The target is a PemK-like, MazF-like toxin of a type II toxin-antitoxin system from Pseudomonadota.

Target sequence: MAIDLPQSGQVIRYSYLWHDEYGRGLEEGRKDRPCAVILALARDDGETQVVVLPITHSPPSDPSHAVAIPAATKQRLGLDDLPSFIVLTEANRFFWPGPDLRPFETDAGSRVVYGLLPRKLFLEVRDRFVQLARAGRAGFVPRSE

Starting antibody Fv, numbered sequentially along each chain: VH: QVQLQESGPGLVKPSETLSLTCTVSGFITKNDMLHWVRQAPGKGLEWLGVINLSGYTNYNTPFTSRLTISVDTSKNQFSLKLSSVTAADTAVYYCARITPLGFHHWGQGTLVTVSS VL: EIVLTQSPDFQSVTPKEKVTITCRASQSVIDYLHWYQQKPDQSPKLLIKHASTLESGIPSRFSGSGSGTDFTLTINSLEAEDAATYYCQQSFREPRTFGQGTKLEIK

Modelled complex:
Amino acid sequence: MAIDLPQSGQVIRYSYLWHDEYGRGLEEGRKDRPCAVILALARDDGETQVVVLPITHSPPSDPSHAVAIPAATKQRLGLDDLPSFIVLTEANRFFWPGPDLRPFETDAGSRVVYGLLPRKLFLEVRDRFVQLARAGRAGFVPRSE
Amino acid sequence: QVQLQESGPGLVKPSETLSLTCTVSGFITKNDMLHWVRQAPGKGLEWLGVINLSGYTNYNTPFTSRLTISVDTSKNQFSLKLSSVTAADTAVYYCARITPLGFHHWGQGTLVTVSS
Amino acid sequence: EIVLTQSPDFQSVTPKEKVTITCRASQSVIDYLHWYQQKPDQSPKLLIKHASTLESGIPSRFSGSGSGTDFTLTINSLEAEDAATYYCQQSFREPRTFGQGTKLEIK
Repeated sequence: MAIDLPQSGQVIRYSYLWHDEYGRGLEEGRKDRPCAVILALARDDGETQVVVLPITHSPPSDPSHAVAIPAATKQRLGLDDLPSFIVLTEANRFFWPGPDLRPFETDAGSRVVYGLLPRKLFLEVRDRFVQLARAGRAGFVPRSE
Repeated sequence: QVQLQESGPGLVKPSETLSLTCTVSGFITKNDMLHWVRQAPGKGLEWLGVINLSGYTNYNTPFTSRLTISVDTSKNQFSLKLSSVTAADTAVYYCARITPLGFHHWGQGTLVTVSS
Repeated sequence: EIVLTQSPDFQSVTPKEKVTITCRASQSVIDYLHWYQQKPDQSPKLLIKHASTLESGIPSRFSGSGSGTDFTLTINSLEAEDAATYYCQQSFREPRTFGQGTKLEIK
């Protein structure tokens, strides 16, 4: 399966590894989940660095730590109808495509990308994540190739 | 065309357990959300709880001690049991299914009367 | 729990008029707000999902708007068959809750 280059704002299916799992020495995520691409940076060596934020059904205890996804956006992306939240306090970092992308089947064939976040939502997520990261309040998990 | 149908006794004595079954035509998928909702005569709609095949359940706060929702996938059924009923539990009971694609399917409702 | 307050509780309306029903949530539900119609002795029927998306098969005279805490259902050019009770319902937080209902009658 040919996999296109990543684009910021995409929602992908990914085997996300939580920061606390990484801290305990785990090398694999427990399940696949939607993740938001907040950075896709092409490097001079032909590799593309990607940073993804996890999407979860767990409401944040602190509202400033996550962004809720509108229900209409979730339906357009083909996600479930449970409330979902883009977590801003941690990310996974990897080189595209990497071993943790998870294909899923559609009428049009196998895909790894659900679609794009609306521009306004993406900008909010990116900007708030960058603020937290600059303040040292966001954890990064590097993923193996 | 998906159809949901409630079934169970229409009359239940006080202090006993109200037991209802919802039969779903077609296949229940792992991410379908299966709800029970009731409506007392002349009153509004009240959400009771939800279950799915992934092990998720949640009940409305007043019912947490009395309500059990369960699924039998071999029969395409999900069920409600409400213990220690009183006259206040007299209502039309509806089952409902919400699919991952956002389709909402409701049963026709069944009246349960709690009376001596 | 999120309380939904509808207004009005009851309205008697003339055919062909525009009807507006409001729903206010005690905290933001974003667009996780849905509108149902219920006629006597029938189950609820979904009209509008996600605040503004018209359900398939529902006449275009029905529309929804709003986000966050303030939502509106509009019936443009009311028809006799629209006499019913209307409920808003939120799915953002469990317990999922309904508004108290708005009963529309034809004059």

All structures and binding outcomes here are computed predictions, not laboratory measurements.

The first candidate makes two replacements in light CDR1, I to Y at position 30 and Y to A at position 32. Light I30 rests against target A68 and P70. Light Y32 hydrogen-bonds to the backbone of target I69 and lies against I69, P70, A71 and P83. The predicted effect is strongly negative, and the starting design remains the incumbent. No reliable bound arrangement emerges. Tyrosine may crowd position 30, or alanine may leave a hole at 32, but the two cannot be judged separately.

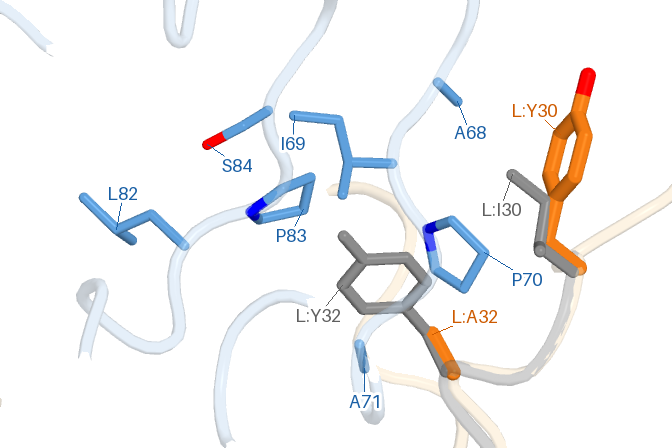
Light I to Y at position 30 and Y to A at position 32 are overlaid near target A68 to A71 and P83, with old side chains gray, new ones orange and target residues blue. Throughout, dashed lines are the polar contacts of just the one model drawn; the text goes by what most predictions agree on, which may be fewer bonds.

The next candidate combines heavy I to H at position 98, light Y to M at position 32 and light H to F at position 50. Heavy I98 grazes target D81, light Y32 bonds to the target I69 backbone, and light H50 touches target A71 and hydrogen-bonds to Q75. This is expected to be a much weaker binder. Its placement on the target is uncertain. Both light replacements remove hydrogen-bonding groups, which may contribute.

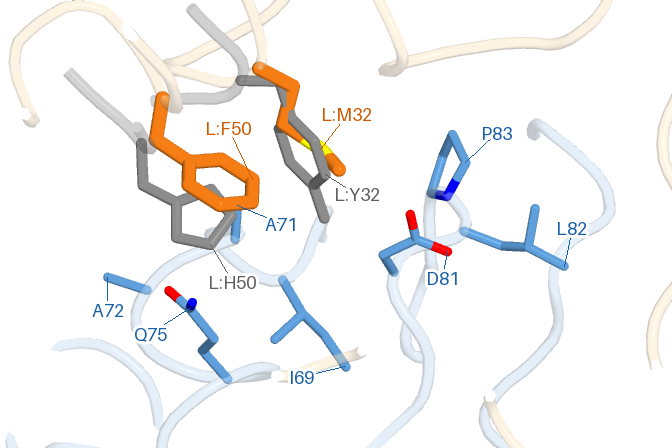
Light Y to M at position 32 and H to F at position 50 appear with target I69, A71, Q75 and P83.

In heavy CDR1, M to Q at position 33 changes a residue that leans on target L82. The replacement is predicted to boost binding, and this candidate becomes the incumbent. Glutamine still meets target L82, while light R93 loses its packing against target P59. Glutamine has a similar reach to methionine, and its polar tip may suit a partly exposed site, though the contacts do not explain the gain.

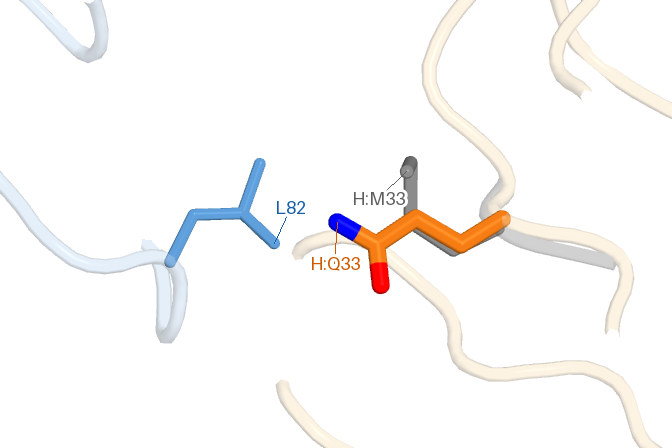
Heavy M to Q at position 33 is overlaid beside target L82.

Light Y to D at position 32 comes next, on its own. In the incumbent, the tyrosine bonds to the target I69 backbone and covers P70, A71 and P83. Binding is predicted to diminish sharply, and no dependable complex is modelled. Aspartate is probably too short to reach the same backbone, and it offers a charge where the target's prolines favor a broad ring.

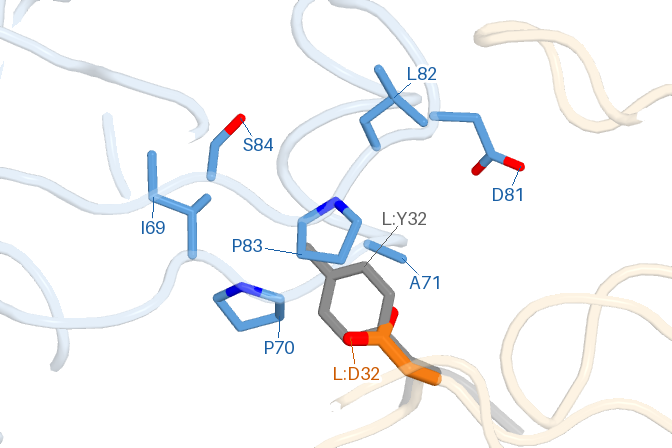
Light Y to D at position 32 is overlaid among target I69, P70, A71 and P83.

Another candidate pairs heavy F to N at position 103, in CDR3, with light S to T at position 52, in CDR2. Neither original residue touches the target consistently. The predicted effect is positive, so both replacements join heavy Q33 in the incumbent. The new residues make no lasting contact either. An indirect effect on loop shape is possible, but neither replacement can be given the credit.

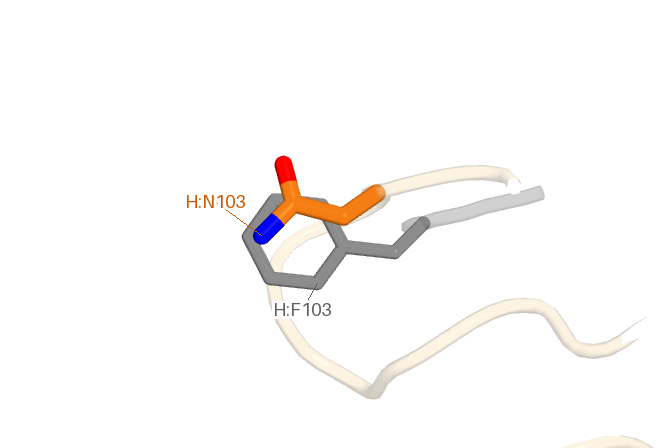
Heavy F to N at position 103 is shown with no target residue near enough to draw.

Heavy Q to I at position 33 is then tried with light D to W at position 31. Heavy Q33 contacts target L82, while light D31 sits against target P70 and A71 and hydrogen-bonds to the backbone of A71 and A72. A far weaker binder is expected, and the incumbent stays. The candidate cannot be placed with confidence. Target A71 and A72 begin a helix, where exposed backbone NH groups typically welcome a carboxylate. Tryptophan cannot cap a helix this way, although the heavy replacement may also matter.

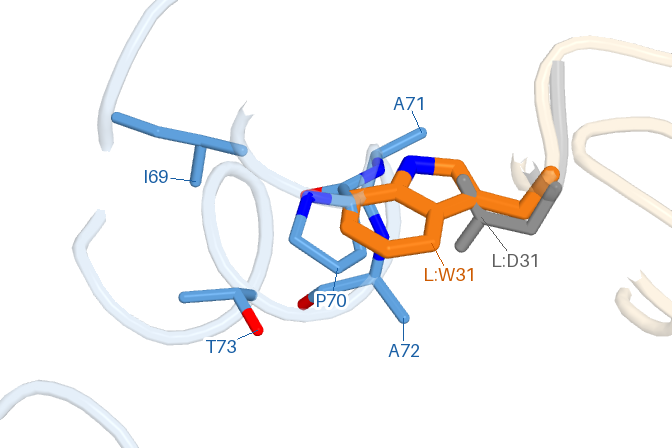
Light D to W at position 31 is overlaid beside target I69 to T73.

The following candidate carries only light I to S at position 30, where isoleucine touches target A68 and P70. The predicted effect is negative by a wide margin, with no trustworthy binding geometry. A small, polar serine probably gives up the nonpolar contact that this alanine and proline patch invites.

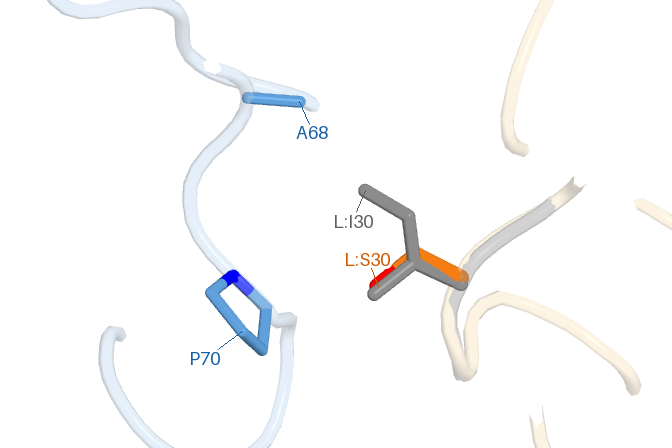
Light I to S at position 30 is overlaid next to target A68 and P70.

One residue along, light D to S at position 31 alters the side chain that bonds to the backbone of target A71 and A72. This is predicted to diminish binding greatly, and the complex is left unresolved. Serine can cap helices, but it is shorter and uncharged, so aspartate's reach or charge seems to matter here.

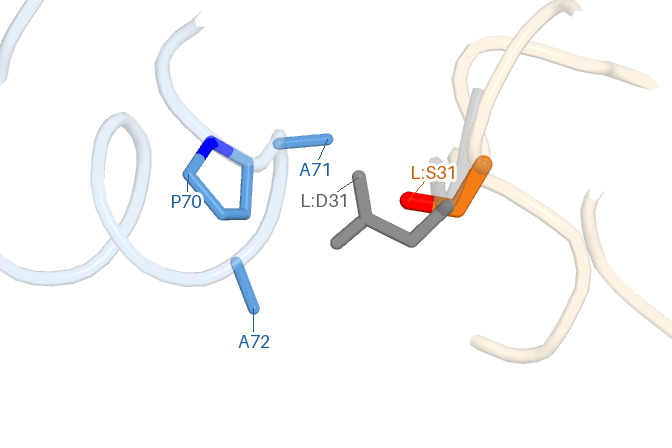
Light D to S at position 31 appears with target P70, A71 and A72.

Light D to L at position 31 is next combined with light S to R at position 91, in CDR3. The aspartate engages the start of the target helix, and the serine only brushes target P83. The pair is expected to make a much weaker binder, and no clear docking arrangement results. Leucine resembles aspartate in shape, but its side chain cannot accept hydrogen bonds. Arginine may add crowding of its own.

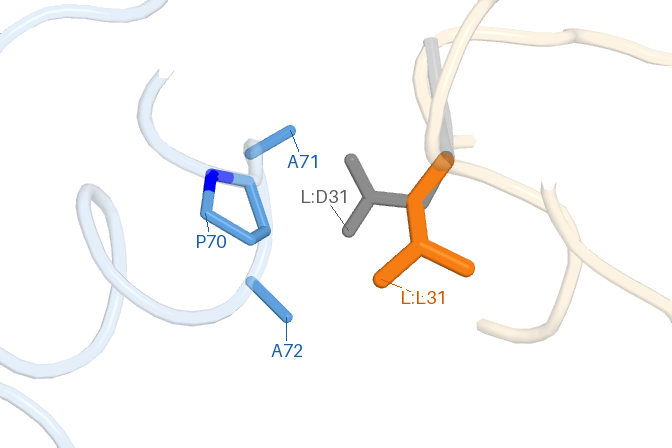
Light D to L at position 31 is overlaid against target P70, A71 and A72.

Three replacements then arrive together: heavy T to S at position 29, heavy L to K at position 101 and light I to V at position 30. Neither heavy residue has a persistent target contact, whereas light I30 meets target A68 and P70. The set is predicted to boost binding, and all three enter the incumbent. Light V30 keeps the contact with target P70, heavy S29 stays out of the interface, and heavy K101 just reaches target D81. Lysine may add some charge attraction while valine preserves a branched nonpolar surface, but their contributions are not isolated.

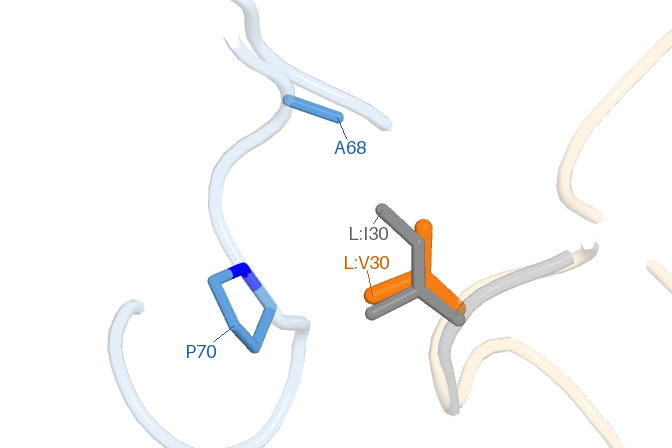
Light I to V at position 30 is drawn beside target A68 and P70.

The next replacement is light D to N at position 31, where aspartate still touches target P70 and bonds to the backbone of A71 and A72. Its predicted effect is severely negative, leaving no convincing bound structure. Asparagine is nearly the same size, but it is neutral and trades an acceptor oxygen for a donor group. This suggests that the carboxylate itself is what suits the helix end.

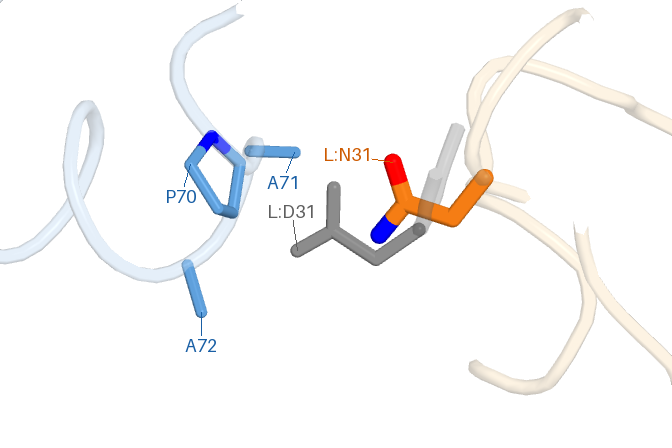
Light D to N at position 31 is shown with target P70, A71 and A72.

A further candidate has heavy G to F at position 102, light Y to F at position 32 and light F to R at position 92. Heavy G102 skims target D81, light Y32 bonds to the target I69 backbone, and light F92 nestles against target A68, P83 and F85. Binding is predicted to diminish steeply, and the new contacts cannot be read reliably. Added bulk at the glycine, loss of the tyrosine hydroxyl and a charge on a nonpolar patch are all plausible causes.

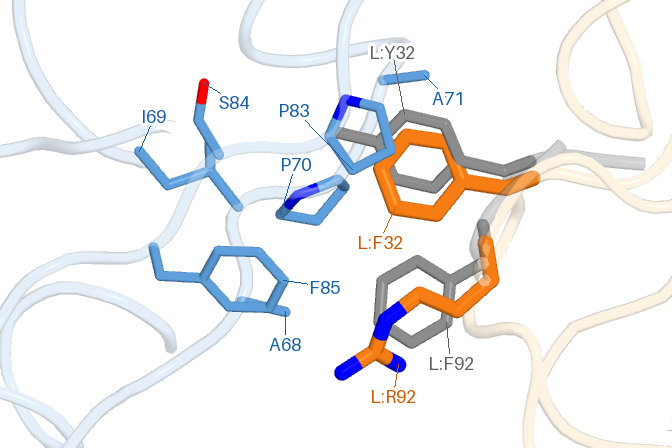
Light Y to F at position 32 and F to R at position 92 are overlaid near target A68, I69, P83 and F85.

Heavy G to R at position 102 then accompanies light D to F at position 31 and light Y to V at position 32. The glycine lies at the edge of target D81, and the light residues hold the target backbone at I69, A71 and A72. This candidate is expected to be a far weaker binder. It finds no well-defined position on the target. Neither new light side chain can form those hydrogen bonds, a loss that may outweigh any attraction between arginine and target D81.

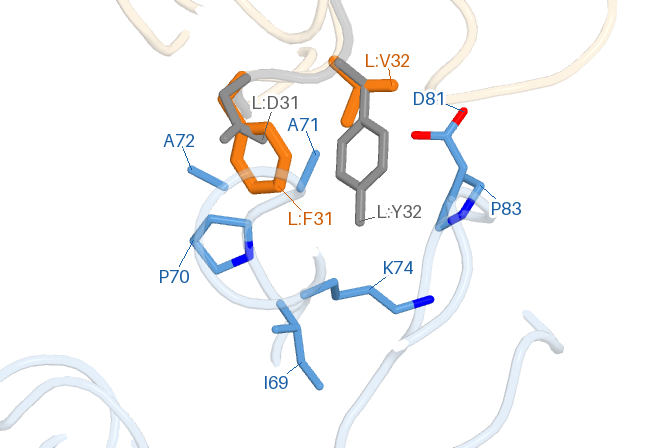
Light D to F at position 31 and Y to V at position 32 are overlaid near target I69 to A72 and P83.

Next, heavy G to D at position 102 is paired with light R to K at position 93. The old residues make only glancing contact with target D81 and P59, respectively. The predicted effect is strongly negative. Heavy D102 presses against the like-charged target D81, and light K93 has no stable contact. Target D81 gains a hydrogen bond to heavy Q33 but loses those it makes in the incumbent with light H50 and the backbone of heavy P100. Charge repulsion is a likely cause, though the light replacement may contribute.

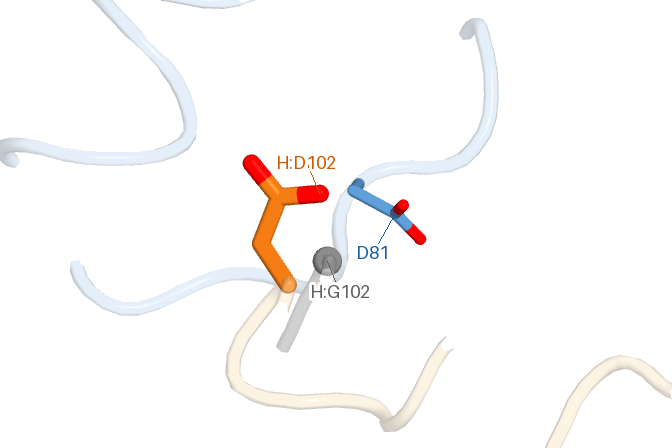
Heavy G to D at position 102 appears beside target D81.

Light F to N at position 92 changes only the ring that lies against target A68, P83 and F85. The replacement is predicted to diminish binding substantially, and no credible complex forms in the model. A small polar amide probably cannot cover this hydrophobic patch as phenylalanine does.

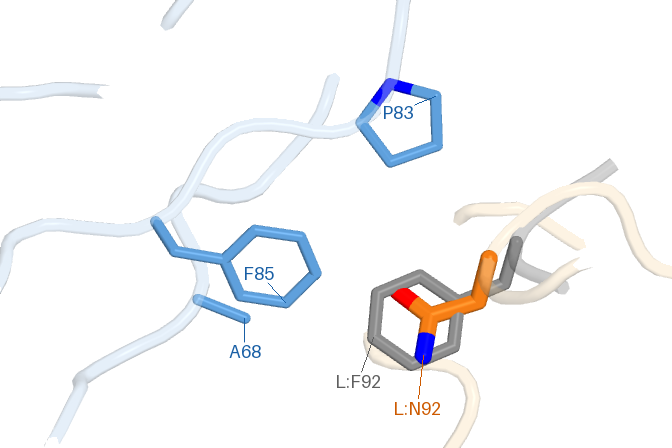
Light F to N at position 92 is drawn with target A68, P83 and F85.

The best design overall is the incumbent carrying heavy S29, Q33, K101 and N103 with light V30 and T52. It is expected to be a much stronger binder than the starting antibody, and its interface is modelled with confidence.

Final sequence: VH: QVQLQESGPGLVKPSETLSLTCTVSGFISKNDQLHWVRQAPGKGLEWLGVINLSGYTNYNTPFTSRLTISVDTSKNQFSLKLSSVTAADTAVYYCARITPKGNHHWGQGTLVTVSS VL: EIVLTQSPDFQSVTPKEKVTITCRASQSVVDYLHWYQQKPDQSPKLLIKHATTLESGIPSRFSGSGSGTDFTLTINSLEAEDAATYYCQQSFREPRTFGQGTKLEIK

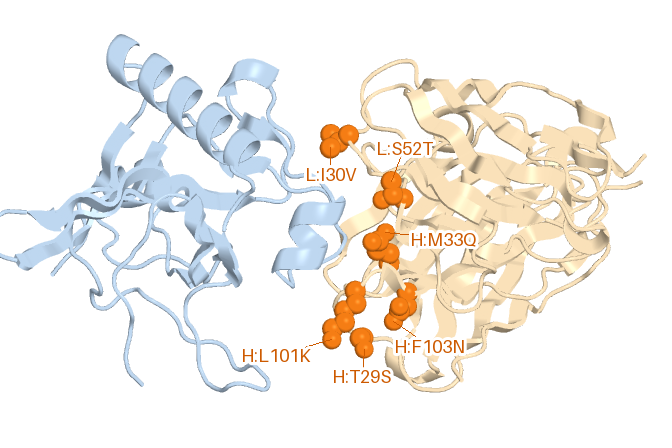
The whole final complex shows the target in pale blue and the binder in pale orange, with side chains that differ from the start as orange spheres.

Against this target, the predictions favor a light chain that grips exposed backbone and covers the nonpolar surface beside it. They call for aspartate at light 31 to meet the helix start at target A71 and A72, and tyrosine at light 32 to bond to target I69 while lying across P70, A71 and P83. They also prefer a branched nonpolar residue at light 30, valine or isoleucine, against target P70, and phenylalanine at light 92 over target A68, P83 and F85.

Around this core, heavy Q33 rests on target L82, while light H50 and the heavy P100 backbone hydrogen-bond to target D81. The predicted gains come from candidates that leave light D31, Y32 and F92 intact and adjust residues at or beyond the rim of the interface. The predictions argue against small polar residues at light 30 or 92, against even a close mimic of aspartate at light 31 and, less certainly, against a negative charge at heavy 102 beside target D81.